A minibinder against the regulatory protein RecX of Psychromonas

Target sequence (RecX, possibly a single domain): MFANKPIKIAKDIEGVRRSALWHLSRRDHSQAELLKKLQRKTDNNDWIESVINECLDFNYLNDQRFADSFIRNAQNKGHGPARIQQDLKIKGIGEPLIKKAFAENQFNYIDAAEQLLNNKYNEAIVTTNLKQKAMGFLQAKGHRFDTISLAIEAHNALYPTPSFSSVDEASSLLSKKFKHEITDSKQVNKALRYLVSNGYDYSKSNQAIKLFNQQLADEA

Starting binder, 67 residues: DDDDDDDDDDDDDDIIEILRKRLPNFQPMLIDLRRDGDSSNEDAIDSFERRAAIFIEALGRLISAKE

Computed backbone of the complex, before any changes:
């Protein structure tokens, strides 16, 4: 909502300084953000530069501090790294500082993206149309494709009844990933992880592997 | 996102009155933040103390400009 209040032009450097301090007292700013606000108060670039240098000297401005706080806040809103990086660029934060801020603020984007889906969808996301909508929603938040895929899988895990699904269903699911008998320990562990990620308990997963192998042998 | 308002108010008397109302709340809020003792509270305390210092400086400059 716009306030249509006219901006009072600063008559001296002290007016520029008061404006800067007022903005900074309400919240942290990037240097570029404050510069833009001060340019509305005057076209005297010498005054603006002097006031910004004072704010830097007193640590009232610090782009590293701003970027760290911005990333943490955006992460808590469920934003993904592509949107956060673009927003920081718009705030005038340089690439080296952006990379540093991400490195210092490690975050579970998969969990955050899943929570967004859990809040928006009350059903498994399994149809093509629903998947496209969920992908578009999370892409708009700035999430990467691999994060989106895993978040949808995690969301869908809340809706199946895999503990009550038959061993036949689990065995059929194995045919999506495996074309040969699952007999060596590496393949058995891969199959178990796959079935457990789809909600089957360890007992049913082992039974499904046995059934899958038997069905392949019978077909031979 | 915070407000991107231009409430940089030209009426210094209104700013002084707003600041007087808020000044008594700084110390209790700071005590509550410090009582929790985790690292996110330290960042919030540092941010609050910095903004309070800026606020006090801005108030002093406004008072001096009125004299």

The site was a mostly helical, basic surface of RecX, where Leu21, Trp22, Leu24 and Tyr60 lay among arginines and lysines. The binder had an aspartate-rich N-terminal loop and two helices, the second facing target Leu21. All structures and binding effects described here were computed, not measured. Each trial was compared with the baseline, the best design up to that point.

The first trial put alanine in place of binder Asp4, and predicted affinity was about the same. Neither side chain made steady contact with RecX, which suggests that this loop position mattered little. Although the salt bridge from binder Arg50 to target Asp28 disappeared, the variant fared no worse, and the baseline stayed.

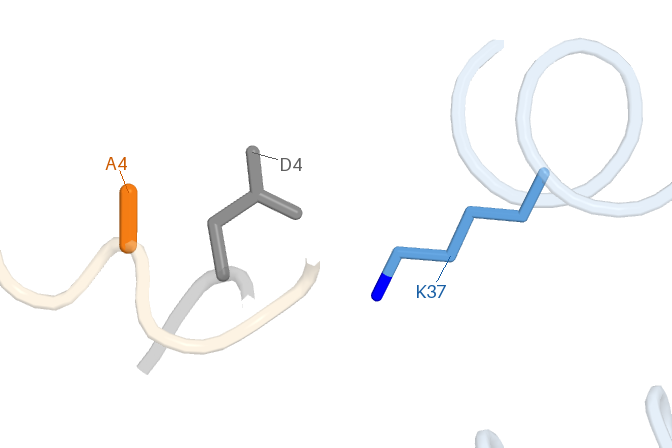
Alanine (orange) in place of binder Asp4 (gray), with target Lys37 (blue). These views use one predicted model apiece and draw its polar contacts as dashes; the discussion ignores those that don't recur across predictions.

With alanine in place of binder Ile54, the modelled interaction got weaker. Isoleucine, on the second helix, had nestled against target Leu21, Leu24, Ser25 and Tyr60, and without it the binder had no reliable placement. A methyl group was probably too small to fill this largely nonpolar hollow. Ile54 was retained.

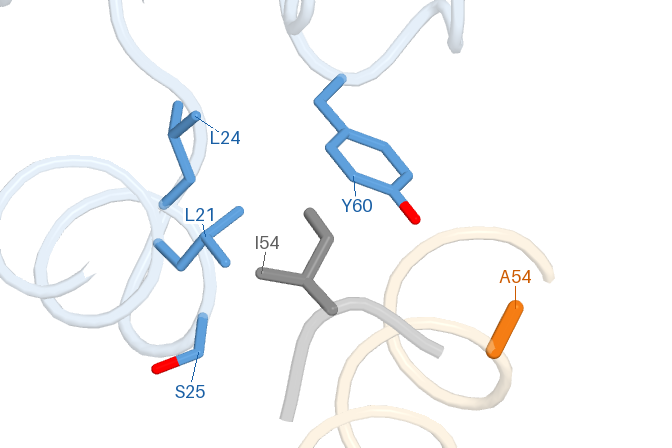
Alanine in place of binder Ile54, superimposed on the baseline pose, with target Leu21, Leu24, Ser25 and Tyr60.

The third trial placed tyrosine, asparagine and isoleucine in place of binder Asp8, Arg50 and Arg61, respectively, and was expected to reduce affinity. The arginines had formed salt bridges with target Asp28 and Glu14, while Asp8 had only grazed RecX. The variant's position was uncertain, so no single cause could be identified, and it was dropped.

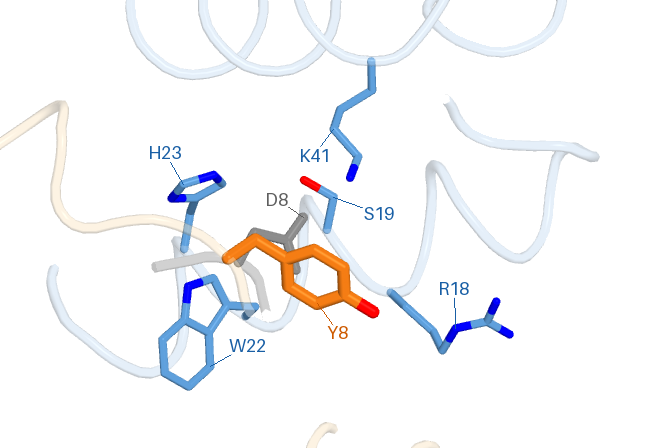
Tyrosine in place of binder Asp8, with target Arg18, Ser19, Trp22, His23 and Lys41.

Phenylalanine in place of binder Asp7, leucine in place of Arg22 and histidine in place of Glu57 made the modelled interaction stronger. The pose shifted, and Phe7 and Leu22 both settled against target Trp22, whose broad indole ring suits nonpolar partners. His57 preserved the glutamate's contact with target Leu21 and hydrogen bond to Tyr60, and added packing against Phe58 and Tyr60. The credit could not be divided, and all three entered the baseline.

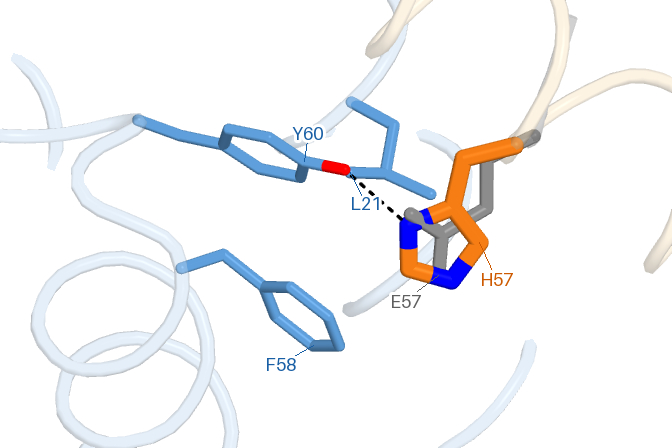
Histidine in place of binder Glu57, with target Leu21, Phe58 and Tyr60.

Leucine in place of binder Ala58 was expected to enhance affinity. Alanine already touched target Leu21 and Trp22; leucine met both and reached Arg18 as well, probably burying more nonpolar surface. The binder's loop also gained contacts, including one between Asp5 and target Trp22. Leu58 was carried forward.

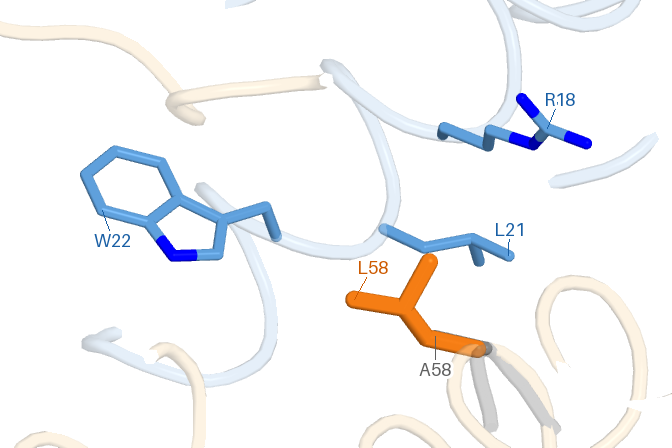
Leucine in place of binder Ala58, with target Arg18, Leu21 and Trp22.

The sixth trial combined alanine in place of binder Asp6, proline in place of Asp11 and glutamine in place of Arg51, and the modelled interaction weakened. In a shifted pose, Ala6 lost the aspartate's hydrogen bonds to target Ser19 and His23 and its salt bridge with Lys41. Pro11 traded a salt bridge with target Lys11 for packing against Arg18 and Trp22. Since Gln51 kept the arginine's hydrogen bonds to the target backbone, the loop substitutions were the likelier cause. None was kept.

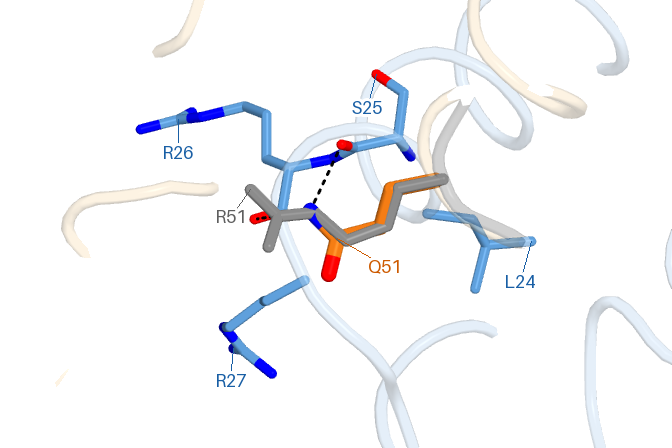
Glutamine in place of binder Arg51, with target Leu24, Ser25, Arg26 and Arg27.

Glutamate in place of binder Asp4, asparagine in place of Asp43 and leucine in place of Arg61 left predicted affinity essentially unchanged. Glu4 only brushed RecX, and the salt bridges from binder positions 43 and 61 to target Arg72 and Glu14 were gone. Leu61 still lay against target Arg17, without setting a second positive charge beside it, which may have offset the losses. The baseline stood.

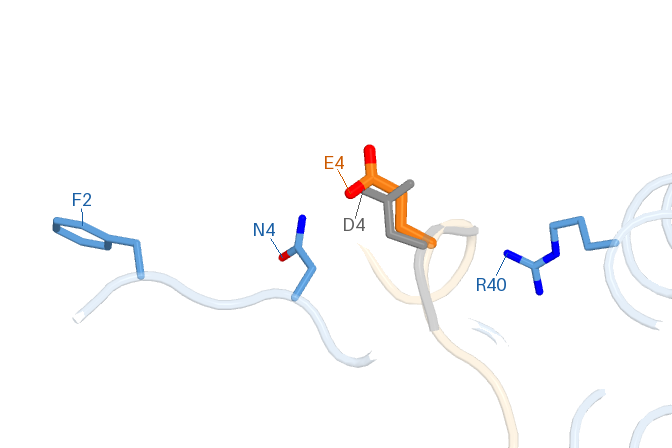
Glutamate in place of binder Asp4, with target Phe2, Asn4 and Arg40.

In the eighth trial, phenylalanine in place of binder Leu22, tyrosine in place of Arg51 and isoleucine in place of Ala65 gave a weaker modelled interaction. Phe22 made no lasting contact, though Ile65 reached target Arg18. Tyr51 exchanged hydrogen bonds to the backbone of target Ser25 and Arg26 for one to that of Asp28, and the binder's loop lost contacts with target Trp22 and Arg40. The new packing apparently did not compensate, and the set was discarded.

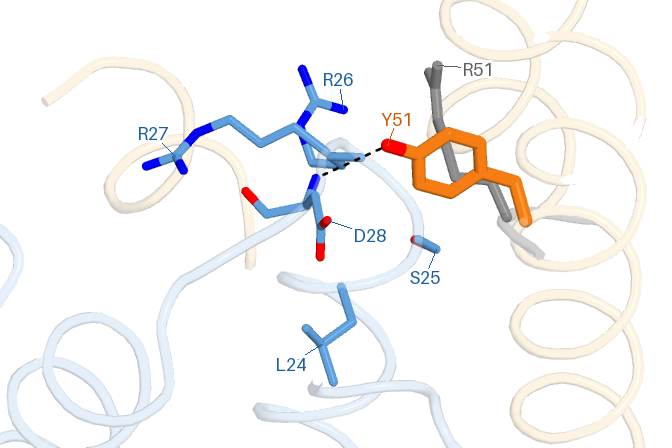
Tyrosine in place of binder Arg51, with target Leu24 through Asp28.

Glutamate in place of binder Asp8, threonine in place of Ile54 and tyrosine in place of Phe55 strengthened the modelled interaction. Threonine, branched like isoleucine, kept the packing against target Leu21, Leu24, Ser25 and Tyr60 and added a hydrogen bond to the Ser25 backbone. Glu8 and Tyr55 remained marginal, making Thr54 a plausible but unproven source of the gain. Elsewhere, binder Asn25 gained a hydrogen bond to the backbone of target Trp22, and binder Asp6 moved its salt bridge from target Lys41 to Arg40. This variant became the baseline.

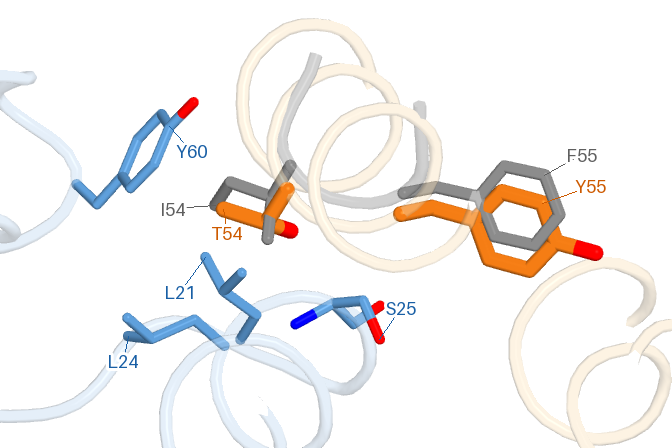
Threonine in place of binder Ile54 and tyrosine in place of Phe55, with target Leu21, Leu24, Ser25 and Tyr60.

The tenth trial introduced glutamine in place of binder Asp2, leucine in place of Phe7 and lysine in place of Thr54, and was expected to reduce affinity greatly. No dependable pose emerged. Asp2 had paired with target Arg26, and Phe7 had rested on Arg18 and Trp22. A long, charged lysine probably suited the hollow beside target Leu24 poorly, although its effect was not isolated. The baseline was unchanged.

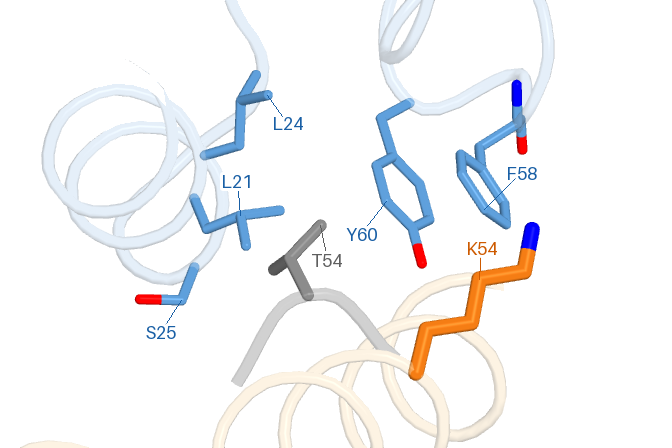
Lysine in place of binder Thr54, superimposed on the baseline pose, with target Leu21, Leu24, Ser25, Phe58 and Tyr60.

With proline in place of binder Asp3, tryptophan in place of Phe7 and phenylalanine in place of Leu22, the modelled interaction got weaker. Pro3 touched target Arg26 but surrendered salt bridges with Arg27 and Lys37, which binder Asp2 took over. Trp7 covered target Arg18 and Trp22 as phenylalanine had, but lacked its backbone hydrogen bond to Lys41, and Phe22 again found no steady partner. Binder Asp6 also lost its hydrogen bond to target His23, suggesting a disturbed loop. The substitutions were set aside.

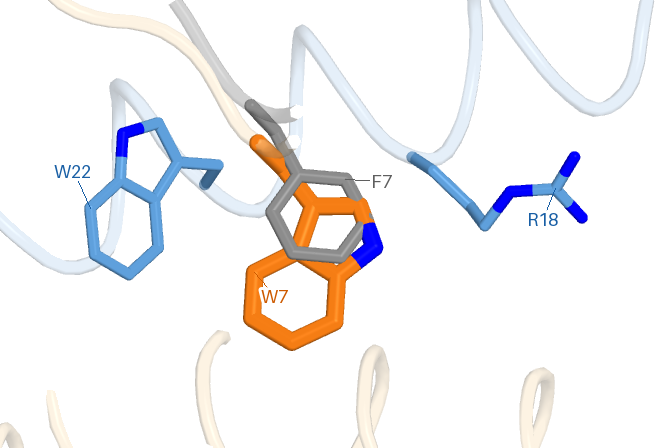
Tryptophan in place of binder Phe7, with target Arg18 and Trp22.

Aspartate in place of binder Phe7, tyrosine in place of Thr54 and tryptophan in place of Arg61 made the modelled interaction much weaker. The binder could no longer be placed with confidence. Asp7 removed the ring that had lain on target Trp22, while the two bulky aromatics may have crowded the second helix away from RecX. None was adopted.

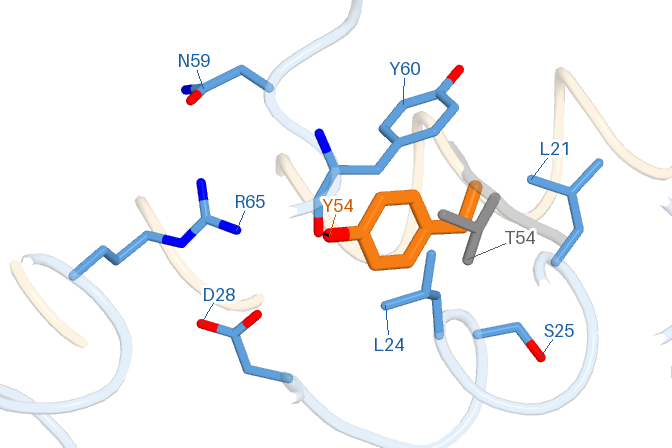
Tyrosine in place of binder Thr54, with target residues including Leu21, Leu24, Ser25 and Tyr60.

The thirteenth trial, with serine in place of binder Asp2, asparagine in place of Asp4 and glutamate in place of Asp9, was expected to reduce affinity sharply. Ser2 lost the salt bridge with target Arg26, and Asn4 stayed peripheral. Glu9 kept the salt bridge with target Arg18 but not the backbone hydrogen bond to Lys8. Binder Asp3 and Asp5 also lost backbone hydrogen bonds to target Arg40. A less acidic, rearranged loop may explain the direction of the change, though not clearly its size. The baseline remained.

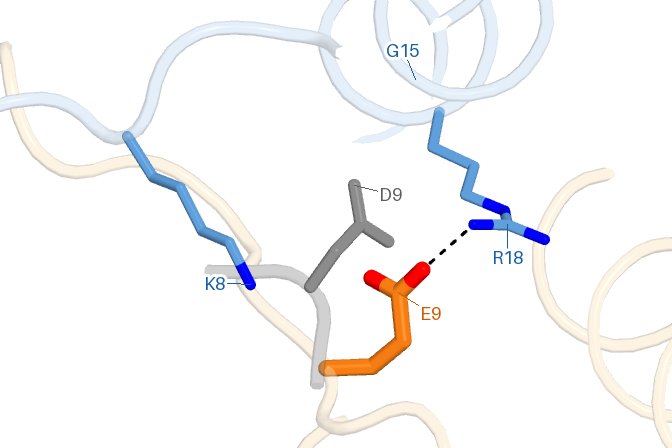
Glutamate in place of binder Asp9, with target Lys8, Gly15 and Arg18.

Predicted affinity fell with threonine in place of binder Asp2, asparagine in place of Asp3 and glutamine in place of Arg61. The neutral loop residues gave up salt bridges with target Arg26, Arg27 and Lys37. Gln61 still met target Arg17 but no longer paired with Glu14. Because that pair had seemed dispensable in the seventh trial, the lost loop charges were the likelier cause. The variant was not kept.

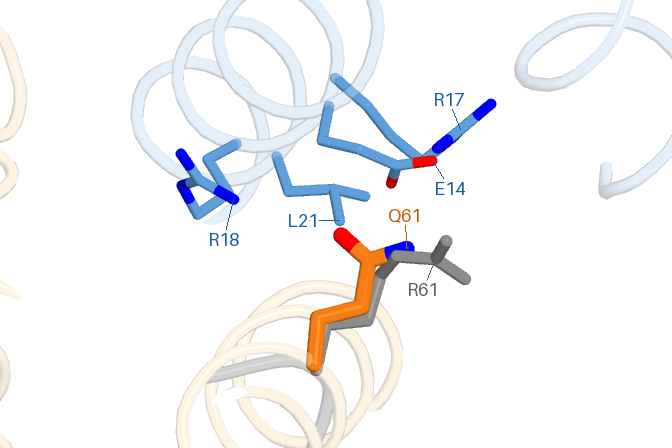
Glutamine in place of binder Arg61, with target Glu14, Arg17, Arg18 and Leu21.

Glutamate in place of binder Asp6, glutamate in place of Asn25 and valine in place of Thr54 weakened the modelled interaction greatly. Glu6 preserved the aspartate's polar contacts but lost its packing against target Ile7 and Lys41. Glu25 gained a salt bridge with target Arg26 while forfeiting hydrogen bonds to Trp22 and Ser25. Val54 packed like threonine but, lacking a hydroxyl, made no hydrogen bond to the target's Ser25 backbone. These losses may have added up, and the baseline was retained.

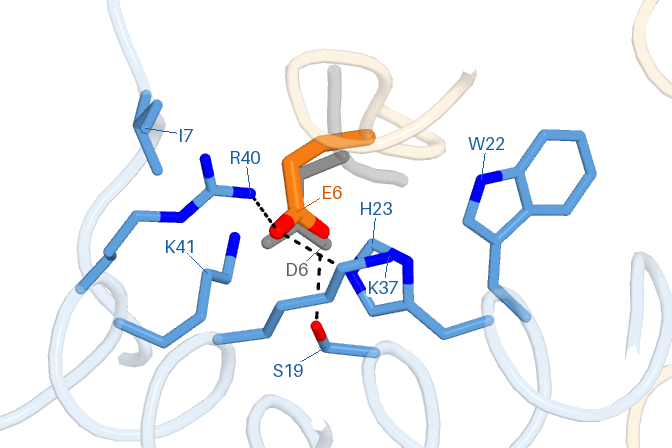
Glutamate in place of binder Asp6, with target residues including Ser19, His23, Arg40 and Lys41.

The best design was that of the ninth trial, carrying Phe7, Glu8, Leu22, Thr54, Tyr55, His57 and Leu58. Its interface was modelled with confidence, and its predicted interaction was far stronger than that of the starting binder.

Final sequence: DDDDDDFEDDDDDDIIEILRKLLPNFQPMLIDLRRDGDSSNEDAIDSFERRAATYIHLLGRLISAKE

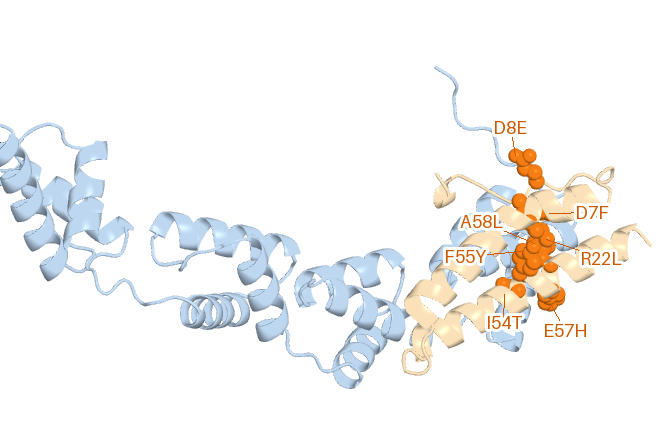
The final complex, with RecX in pale blue, the binder in pale orange and the substituted side chains as orange spheres.

The predictions favored a closely fitted helix and an acidic loop. Single substitutions supported a side chain larger than alanine at binder position 54, against target Leu21, Leu24, Ser25 and Tyr60, and leucine at 58, against Arg18, Leu21 and Trp22. Combined substitutions pointed to a compact, branched threonine at 54 that could also hydrogen-bond to the target backbone, histidine at 57 beside target Phe58 and Tyr60, and phenylalanine at 7 over target Trp22. They also favored retaining binder Asn25 for its hydrogen bonds and aspartates at 2, 3 and 6 for target Arg26, Arg27, Lys37 and Arg40. Binder position 4 and the salt bridges from positions 43 and 61 appeared less important. The models argued against tiny, bulky or charged side chains at 54, against neutralizing the loop's engaged aspartates, and against trading fitted hydrogen bonds for extra bulk or charge.